The binder, an antibody Fv, covered a mostly polar surface of a DUF982 domain-containing protein from Mesorhizobium: one helix, the charged loop following it, and parts of neighbouring helices and loops. All structures and binding outcomes here are predictions, with no experimental measurements behind them.

Target sequence: MDKLQFTVPVRIKADPTAHVSEIYDVDDALTFLQNWETGRLGPVYQTAMSSCFAAKVNEVTAEQARNDFLNFAQVAGILAKDDAPSTVPEGENGLKPVPK

Starting design: VH: QVQLTESGPGLVAPSQSLSITCTVSGFSLTDYDVHWVRQPPGKGLEWLVVIWFFGSTSYNSALKSRLSISKDNSKSQVFLKMNSLQTDDTAMYYCARLGQNAYWGQGTTLTVSS VL: DIELTQSPATLSVTPGDSVSLSCRASQSVSSFLHWYQQKSHESPRLLIKYASSLQSGIPSRFSGSGSGTDFTLSINSVETEDFGMYFCQQLNFRYSTFGGGTKLEIK

Heavy-chain residues carry the prefix H:, light-chain residues L:, and target residues none. Numbering is sequential along each chain. At the start, the heavy chain faced Gln34, the loop around Glu37 and Arg40, and Met49 and Phe53 beyond it. The light chain lay along the helix from Asp27 to Asn35 and reached the loop from Ala14 to His19. Each round was compared with the working design, the best so far.

## Round 1: L:F93M

Following L:F93M, the binder was predicted to bind far more weakly. In CDR-L3, L:Phe93 had rested against Asp27, Leu30 and Lys56. The methionine variant gave no reliable docked structure, so the cause was uncertain, although a flexible chain may have been a poor substitute for the broad ring. The phenylalanine stayed.

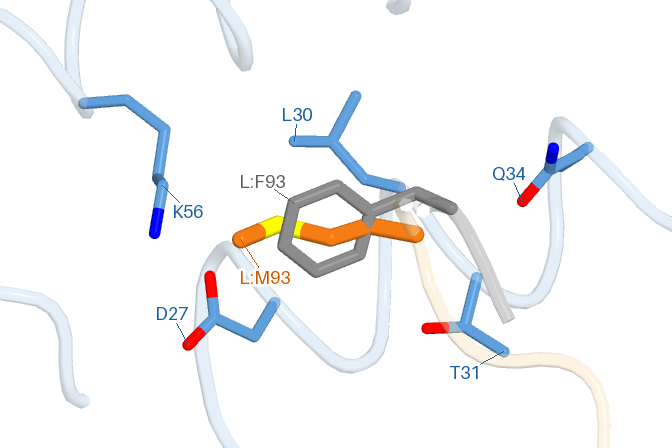
L:F93M near Asp27, Leu30 and Lys56, with the old side chain gray, the new one orange and target residues blue. Only one of the repeated predictions is pictured each time, with dashes for its possible hydrogen bonds; only those that persist from model to model count as bonds in the text.

## Round 2: L:L54H

With L:L54H, binding was likely to be comparable. L:Leu54 in CDR-L2 had only grazed Thr17, and histidine made no lasting contact, so this side chain probably contributed little. The mutation was not kept.

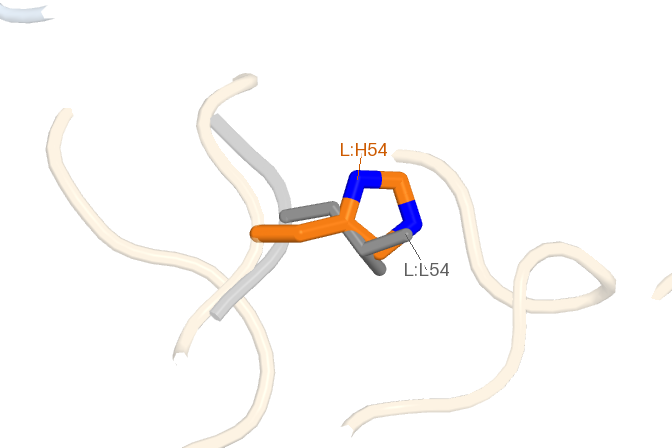
L:L54H, with no target residue close enough to be drawn.

## Round 3: H:T30P + H:F54M

The H:T30P + H:F54M variant was modelled as a stronger binder and became the working design. Neither residue at H:30 in CDR-H1 held a contact with the target. In CDR-H2, H:Phe54 had leaned on the target's Phe53, whereas methionine only brushed Gln34 and Met49.

Elsewhere, H:Phe53 gained packing on Arg40, L:Phe93 reached the target's Phe53 and L:Ser30 hydrogen-bonded to Asp28, while other contacts, including H:Asp31 with Leu41, disappeared. The interface may have settled into a better fit, but neither mutation could be credited alone.

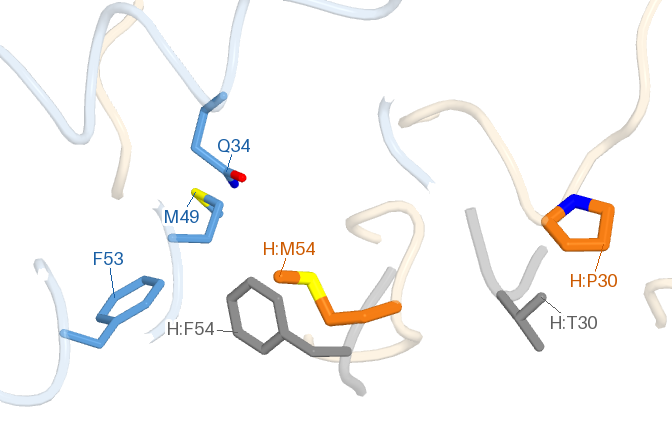
H:T30P + H:F54M, shown with the target's Gln34, Met49 and Phe53.

## Round 4: H:L98Y

H:L98Y made the binder much less sticky in the prediction and was discarded. Both leucine and tyrosine at this CDR-H3 position hardly reached Glu37. However, nearby H:Gln100 lost its packing on Glu37 and its hydrogen bonds to the backbone of Glu37 and Thr38. The larger ring probably disturbed how the loop presented that glutamine.

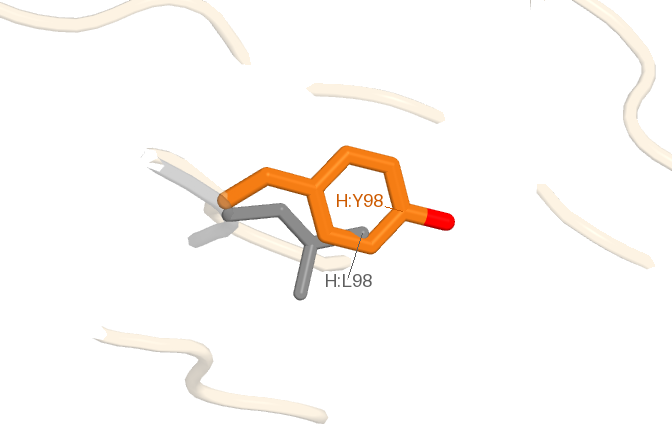
H:L98Y, with no target residue within drawing range.

## Round 5: H:D33H

After H:D33H, computed binding was about as strong as before. H:Asp33 in CDR-H1 had formed a salt bridge with Arg40, and histidine instead hydrogen-bonded to the backbone of Gln34. L:Leu91 also lost a hydrogen bond to Asn35. The salt bridge thus seemed replaceable, but the working design kept its aspartate.

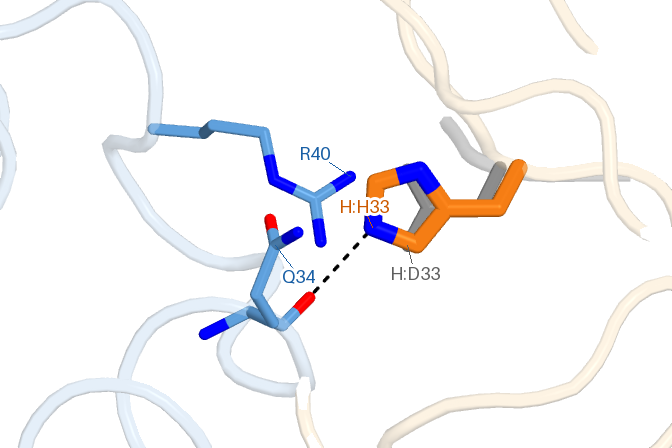
H:D33H alongside Gln34 and Arg40.

## Round 6: L:S53V

With L:S53V, binding was expected to be poorer. L:Ser53 in CDR-L2 had sat against Ala18, and valine touched both Ala18 and Asp15. The added contact may have been unwelcome, since a branched, nonpolar group can crowd a carboxylate and screen it from water. Serine was retained.

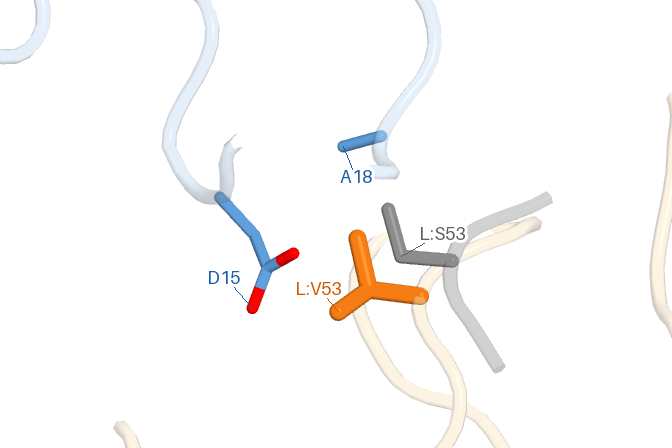
L:S53V beside Asp15 and Ala18.

## Round 7: H:F53Y

The H:F53Y variant appeared to be a stronger binder in the model and was carried forward. The CDR-H2 phenylalanine had packed against Arg40 and Tyr45. Tyrosine kept Arg40, exchanged Tyr45 for Leu41 and added a hydrogen bond to Gln46, while L:Tyr50 gained contact with the target's Phe32. A ring with a polar tip plausibly suited this mix of hydrocarbon surface and a nearby amide.

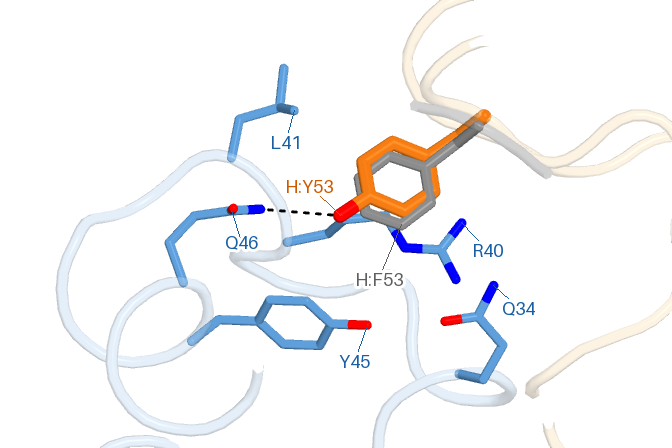
H:F53Y among Arg40, Leu41, Tyr45 and Gln46.

## Round 8: H:Y53A + L:S52A

H:Y53A + L:S52A left the binder far less sticky in the prediction, and neither mutation was kept. H:Ala53 scarcely touched Arg40 and lost Leu41 and Gln46. In CDR-L2, L:Ala52 still met His19 but lacked the serine's hydrogen bond to it. The backbone hydrogen bonds from H:Asp31 to Arg40 and from H:Gln100 to Glu37 also vanished. Removing the ring looked costly, though the two effects could not be separated.

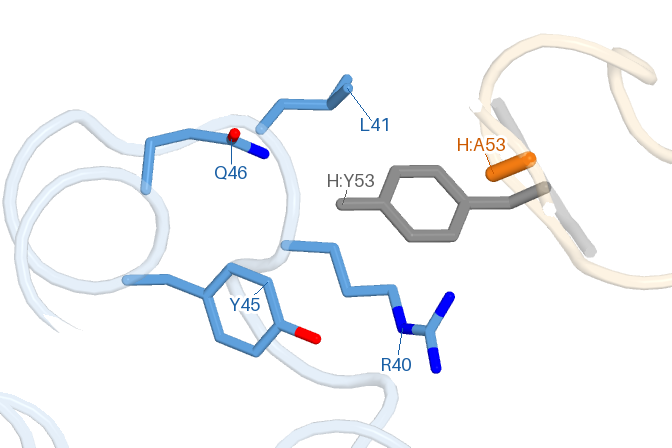
H:Y53A with Arg40, Leu41, Tyr45 and Gln46.

## Round 9: L:F32M

Following L:F32M, the binder was predicted to bind more weakly. L:Phe32 in CDR-L1 had covered the target's Asp28, Thr31 and Phe32. Methionine kept the latter two and reached Asn35 instead of Asp28. New hydrogen bonds appeared elsewhere, but L:Ser30 lost those to Asp28 and Lys96, and H:Gln100 its backbone bond to Glu37. The flat ring probably seated this loop better, and it remained.

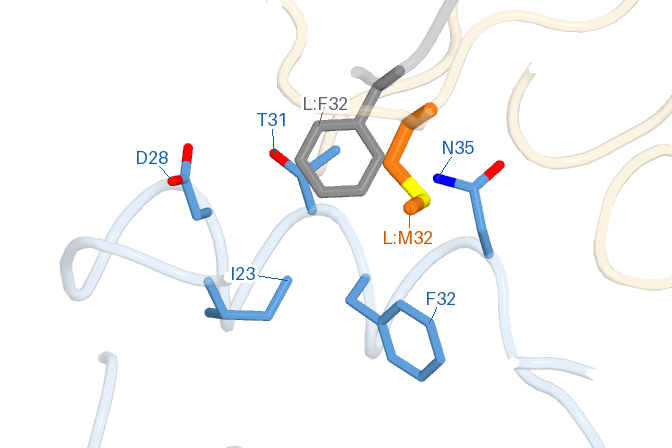
L:F32M near the target's Asp28, Thr31, Phe32 and Asn35.

## Round 10: L:R94K

With L:R94K, binding was likely to be similar. Neither arginine nor lysine at this CDR-L3 position engaged the target persistently, and the charge was unchanged. A few outlying contacts, with Val88, Lys96 and Pro99, were lost at no evident cost. The working design stood.

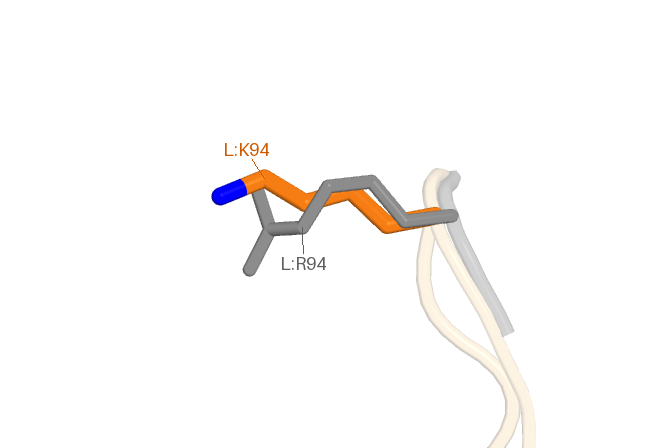
L:R94K, with no target residue near enough to appear.

## Round 11: H:Y53D + H:G99Y

The H:Y53D + H:G99Y variant was modelled as a much weaker binder and was dropped. No dependable binding arrangement emerged, leaving any explanation tentative. Aspartate removed the ring that had met Arg40, Leu41 and Gln46. Tyrosine added bulk in CDR-H3, where H:Gly99 had just skimmed Asn35 and Glu37. Either change, or both, could have been responsible.

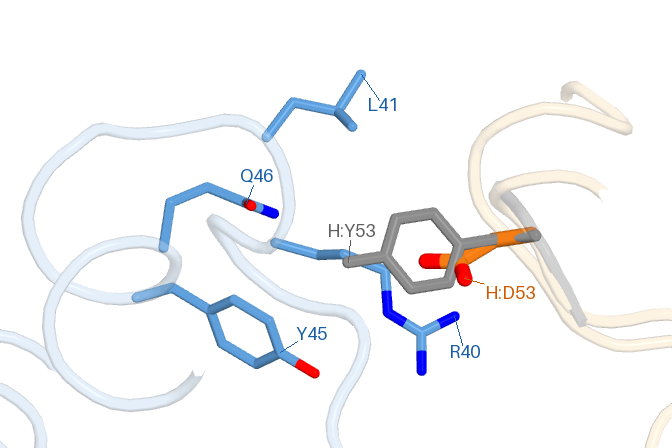
H:Y53D, laid onto the earlier design's pose, near Arg40, Leu41, Tyr45 and Gln46.

## Round 12: L:S53G

L:S53G made the binder stickier in the prediction and entered the working design. Serine had by now only brushed Ala18 and His19, and glycine lay lightly against Asp15, Thr17 and Ala18. The new contacts were next door: framework residue L:Lys49 formed a salt bridge with Asp15, and L:Ser52 hydrogen-bonded to the backbone of His19. Together with the valine result, this suggested that less bulk let CDR-L2 fit the target loop better.

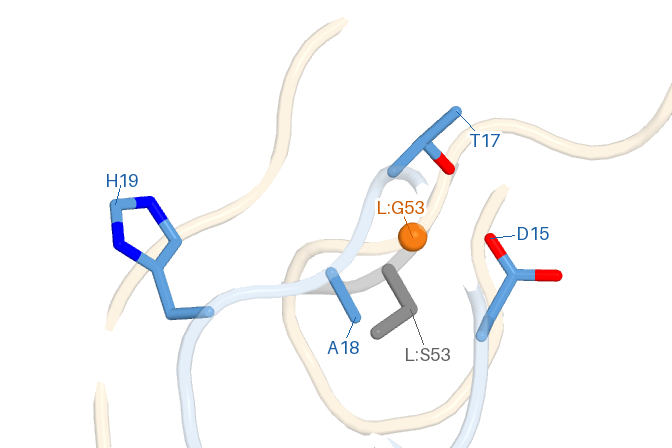
L:S53G facing Asp15, Thr17, Ala18 and His19.

## Round 13: H:Y32F

After H:Y32F, computed binding was essentially unchanged. Both rings at this CDR-H1 position lay against Glu37, and no other contact changed, so the hydroxyl seemed dispensable. Tyrosine stayed in place.

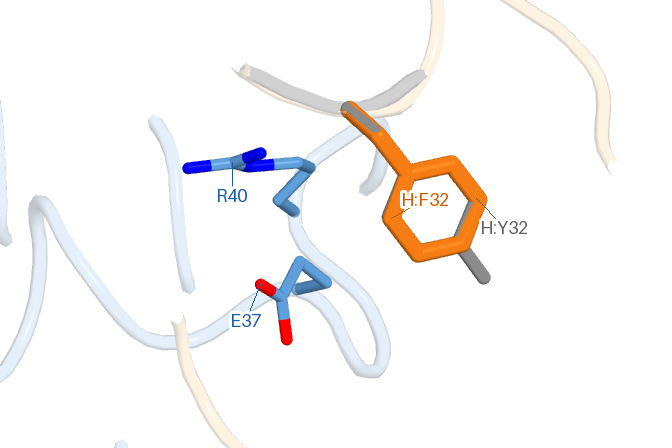
H:Y32F next to Glu37 and Arg40.

## Round 14: L:Y50F

With L:Y50F, binding was expected to be poorer, and the mutation was rejected. Phenylalanine kept the CDR-L2 tyrosine's packing on the target's Ala14 and Phe32 and added Asn35. Yet backbone hydrogen bonds from H:Asp31 to Arg40, H:Gln100 to Glu37 and L:Asn92 to Asn35 were lost, despite some gains elsewhere. The hydroxyl had shown no hydrogen bond to the target, so the contacts did not explain why it mattered.

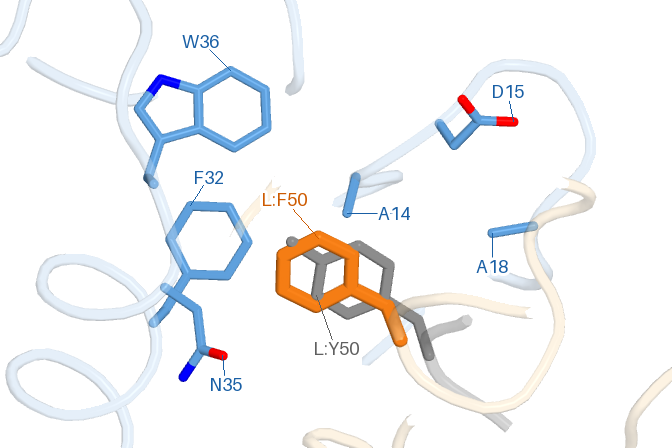
L:Y50F among the target's Ala14, Phe32, Asn35 and Trp36.

## Round 15: H:D33K + H:M54N

The H:D33K + H:M54N variant came out as a weaker binder in the model and was set aside. Lysine hydrogen-bonded to Asn35 and removed the aspartate's like-charge approach to Glu37, but gave up the Arg40 salt bridge. H:Asn54 lost the methionine's slight touch on Gln34, and neighbouring H:Tyr53 let go of Leu41 and Gln46. Since histidine had been tolerated at H:33, losing the salt bridge alone seemed an insufficient explanation. A positive charge near Arg40 or a disturbed CDR-H2 may have contributed.

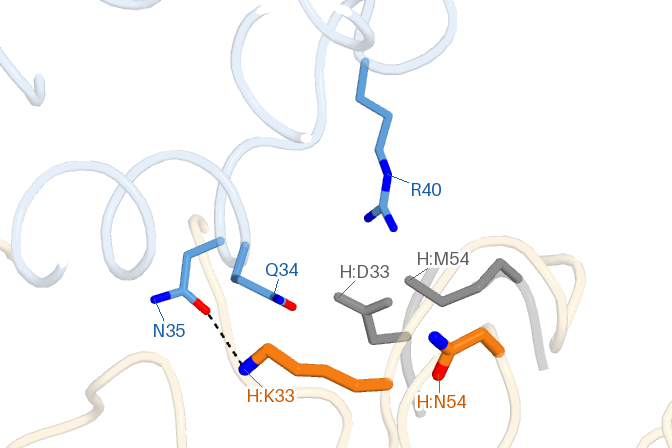
H:D33K + H:M54N with Gln34, Asn35 and Arg40.

## Round 16: H:W52Y

H:W52Y left the binder no more or less sticky in the prediction. Tyrosine rested on Gln34 as the CDR-H2 tryptophan had, although L:Asn92 lost its backbone hydrogen bond to Asn35. Either aromatic apparently covered the glutamine adequately, and tryptophan was retained.

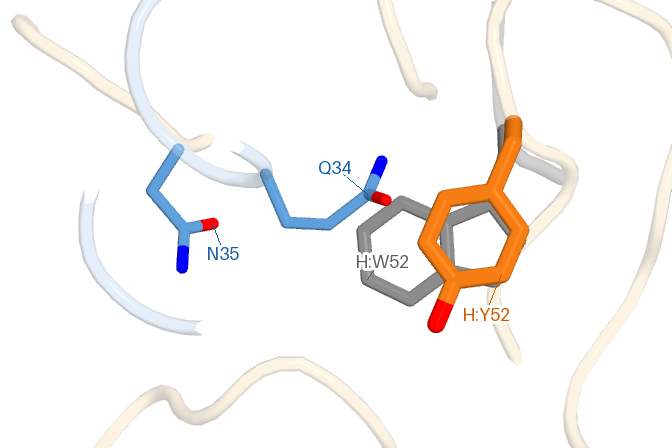
H:W52Y beside Gln34 and Asn35.

## Round 17: H:Y32Q

Following H:Y32Q, the binder was predicted to bind far more weakly, so tyrosine remained. Glutamine kept the packing on Glu37 and even hydrogen-bonded to it, while H:Arg97 and H:Asn101 also engaged that residue. However, the same three backbone hydrogen bonds broke as with L:Y50F. Because phenylalanine had been tolerated here, the ring probably supported an arrangement that extra polar contacts could not replace.

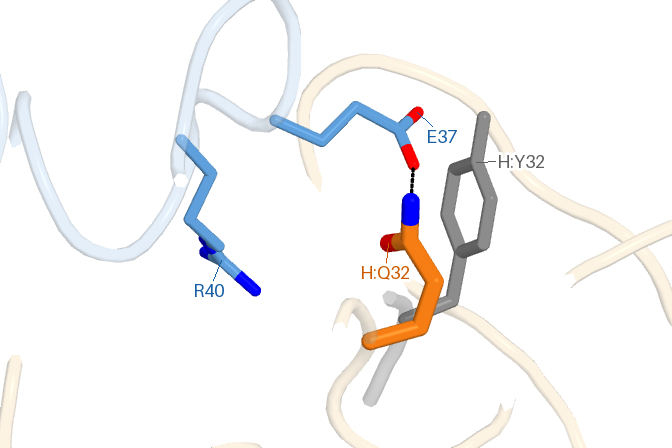
H:Y32Q near Glu37 and Arg40.

## Round 18: H:Q100L + L:S52L

With H:Q100L + L:S52L, binding was likely to be much poorer, and both mutations were discarded. H:Leu100 kept the backbone pairing with Asn35 and the packing on Trp36, but lost all the glutamine's hydrogen bonds to Glu37 and Thr38. L:Leu52 touched His19 and Thr87 without the serine's bond to the His19 backbone. The binder shifted on the target, and L:Lys49 no longer packed on Asp15. Both sites had lost polar side chains, so neither could be blamed alone.

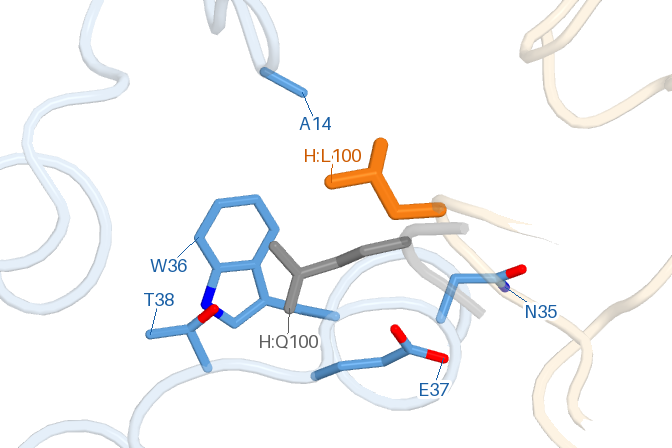
H:Q100L with Asn35, Trp36, Glu37 and Thr38.

## What the predictions favored

The best design combined H:T30P + H:F53Y + H:F54M + L:S53G. It was predicted to bind far better than the starting design, with a confidently modelled interface.

Final design: VH: QVQLTESGPGLVAPSQSLSITCTVSGFSLPDYDVHWVRQPPGKGLEWLVVIWYMGSTSYNSALKSRLSISKDNSKSQVFLKMNSLQTDDTAMYYCARLGQNAYWGQGTTLTVSS VL: DIELTQSPATLSVTPGDSVSLSCRASQSVSSFLHWYQQKSHESPRLLIKYASGLQSGIPSRFSGSGSGTDFTLSINSVETEDFGMYFCQQLNFRYSTFGGGTKLEIK

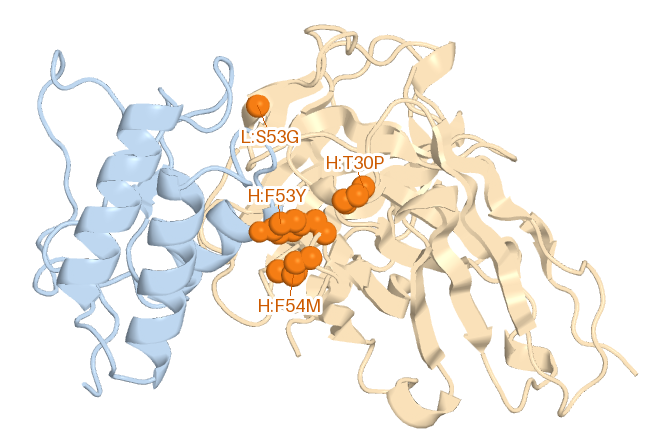
The whole final complex, with the target pale blue, the binder pale orange and side chains that differ from the start as orange spheres.

The predictions favored a polar core surrounded by aromatic rings. At the core, H:Gln100 hydrogen-bonded along Asn35, Glu37 and Thr38, while the backbones of L:Leu91 and L:Asn92 held Asn35. Disruption of the H:Gln100 contacts repeatedly accompanied weaker predicted binding, even when H:Arg97 gained a salt bridge to Glu37.

Around this core, the models preferred tyrosine at H:53 for Arg40, Leu41 and Gln46, tyrosine at L:50 against the target's Ala14 and Phe32, and phenylalanine at L:32 and L:93 along the helix. H:32 accepted tyrosine or phenylalanine, and H:52 tryptophan or tyrosine. Near Asp15, glycine did best at L:53, flanked by L:Lys49 and the hydrogen-bonding L:Ser52. The substitutions tried singly at H:33, L:54 and L:94 made little difference.

The changes to avoid, according to the predictions, were flexible replacements for the rings at H:32, L:32 and L:93, removal of the L:Tyr50 hydroxyl, and added bulk at H:98 or L:53.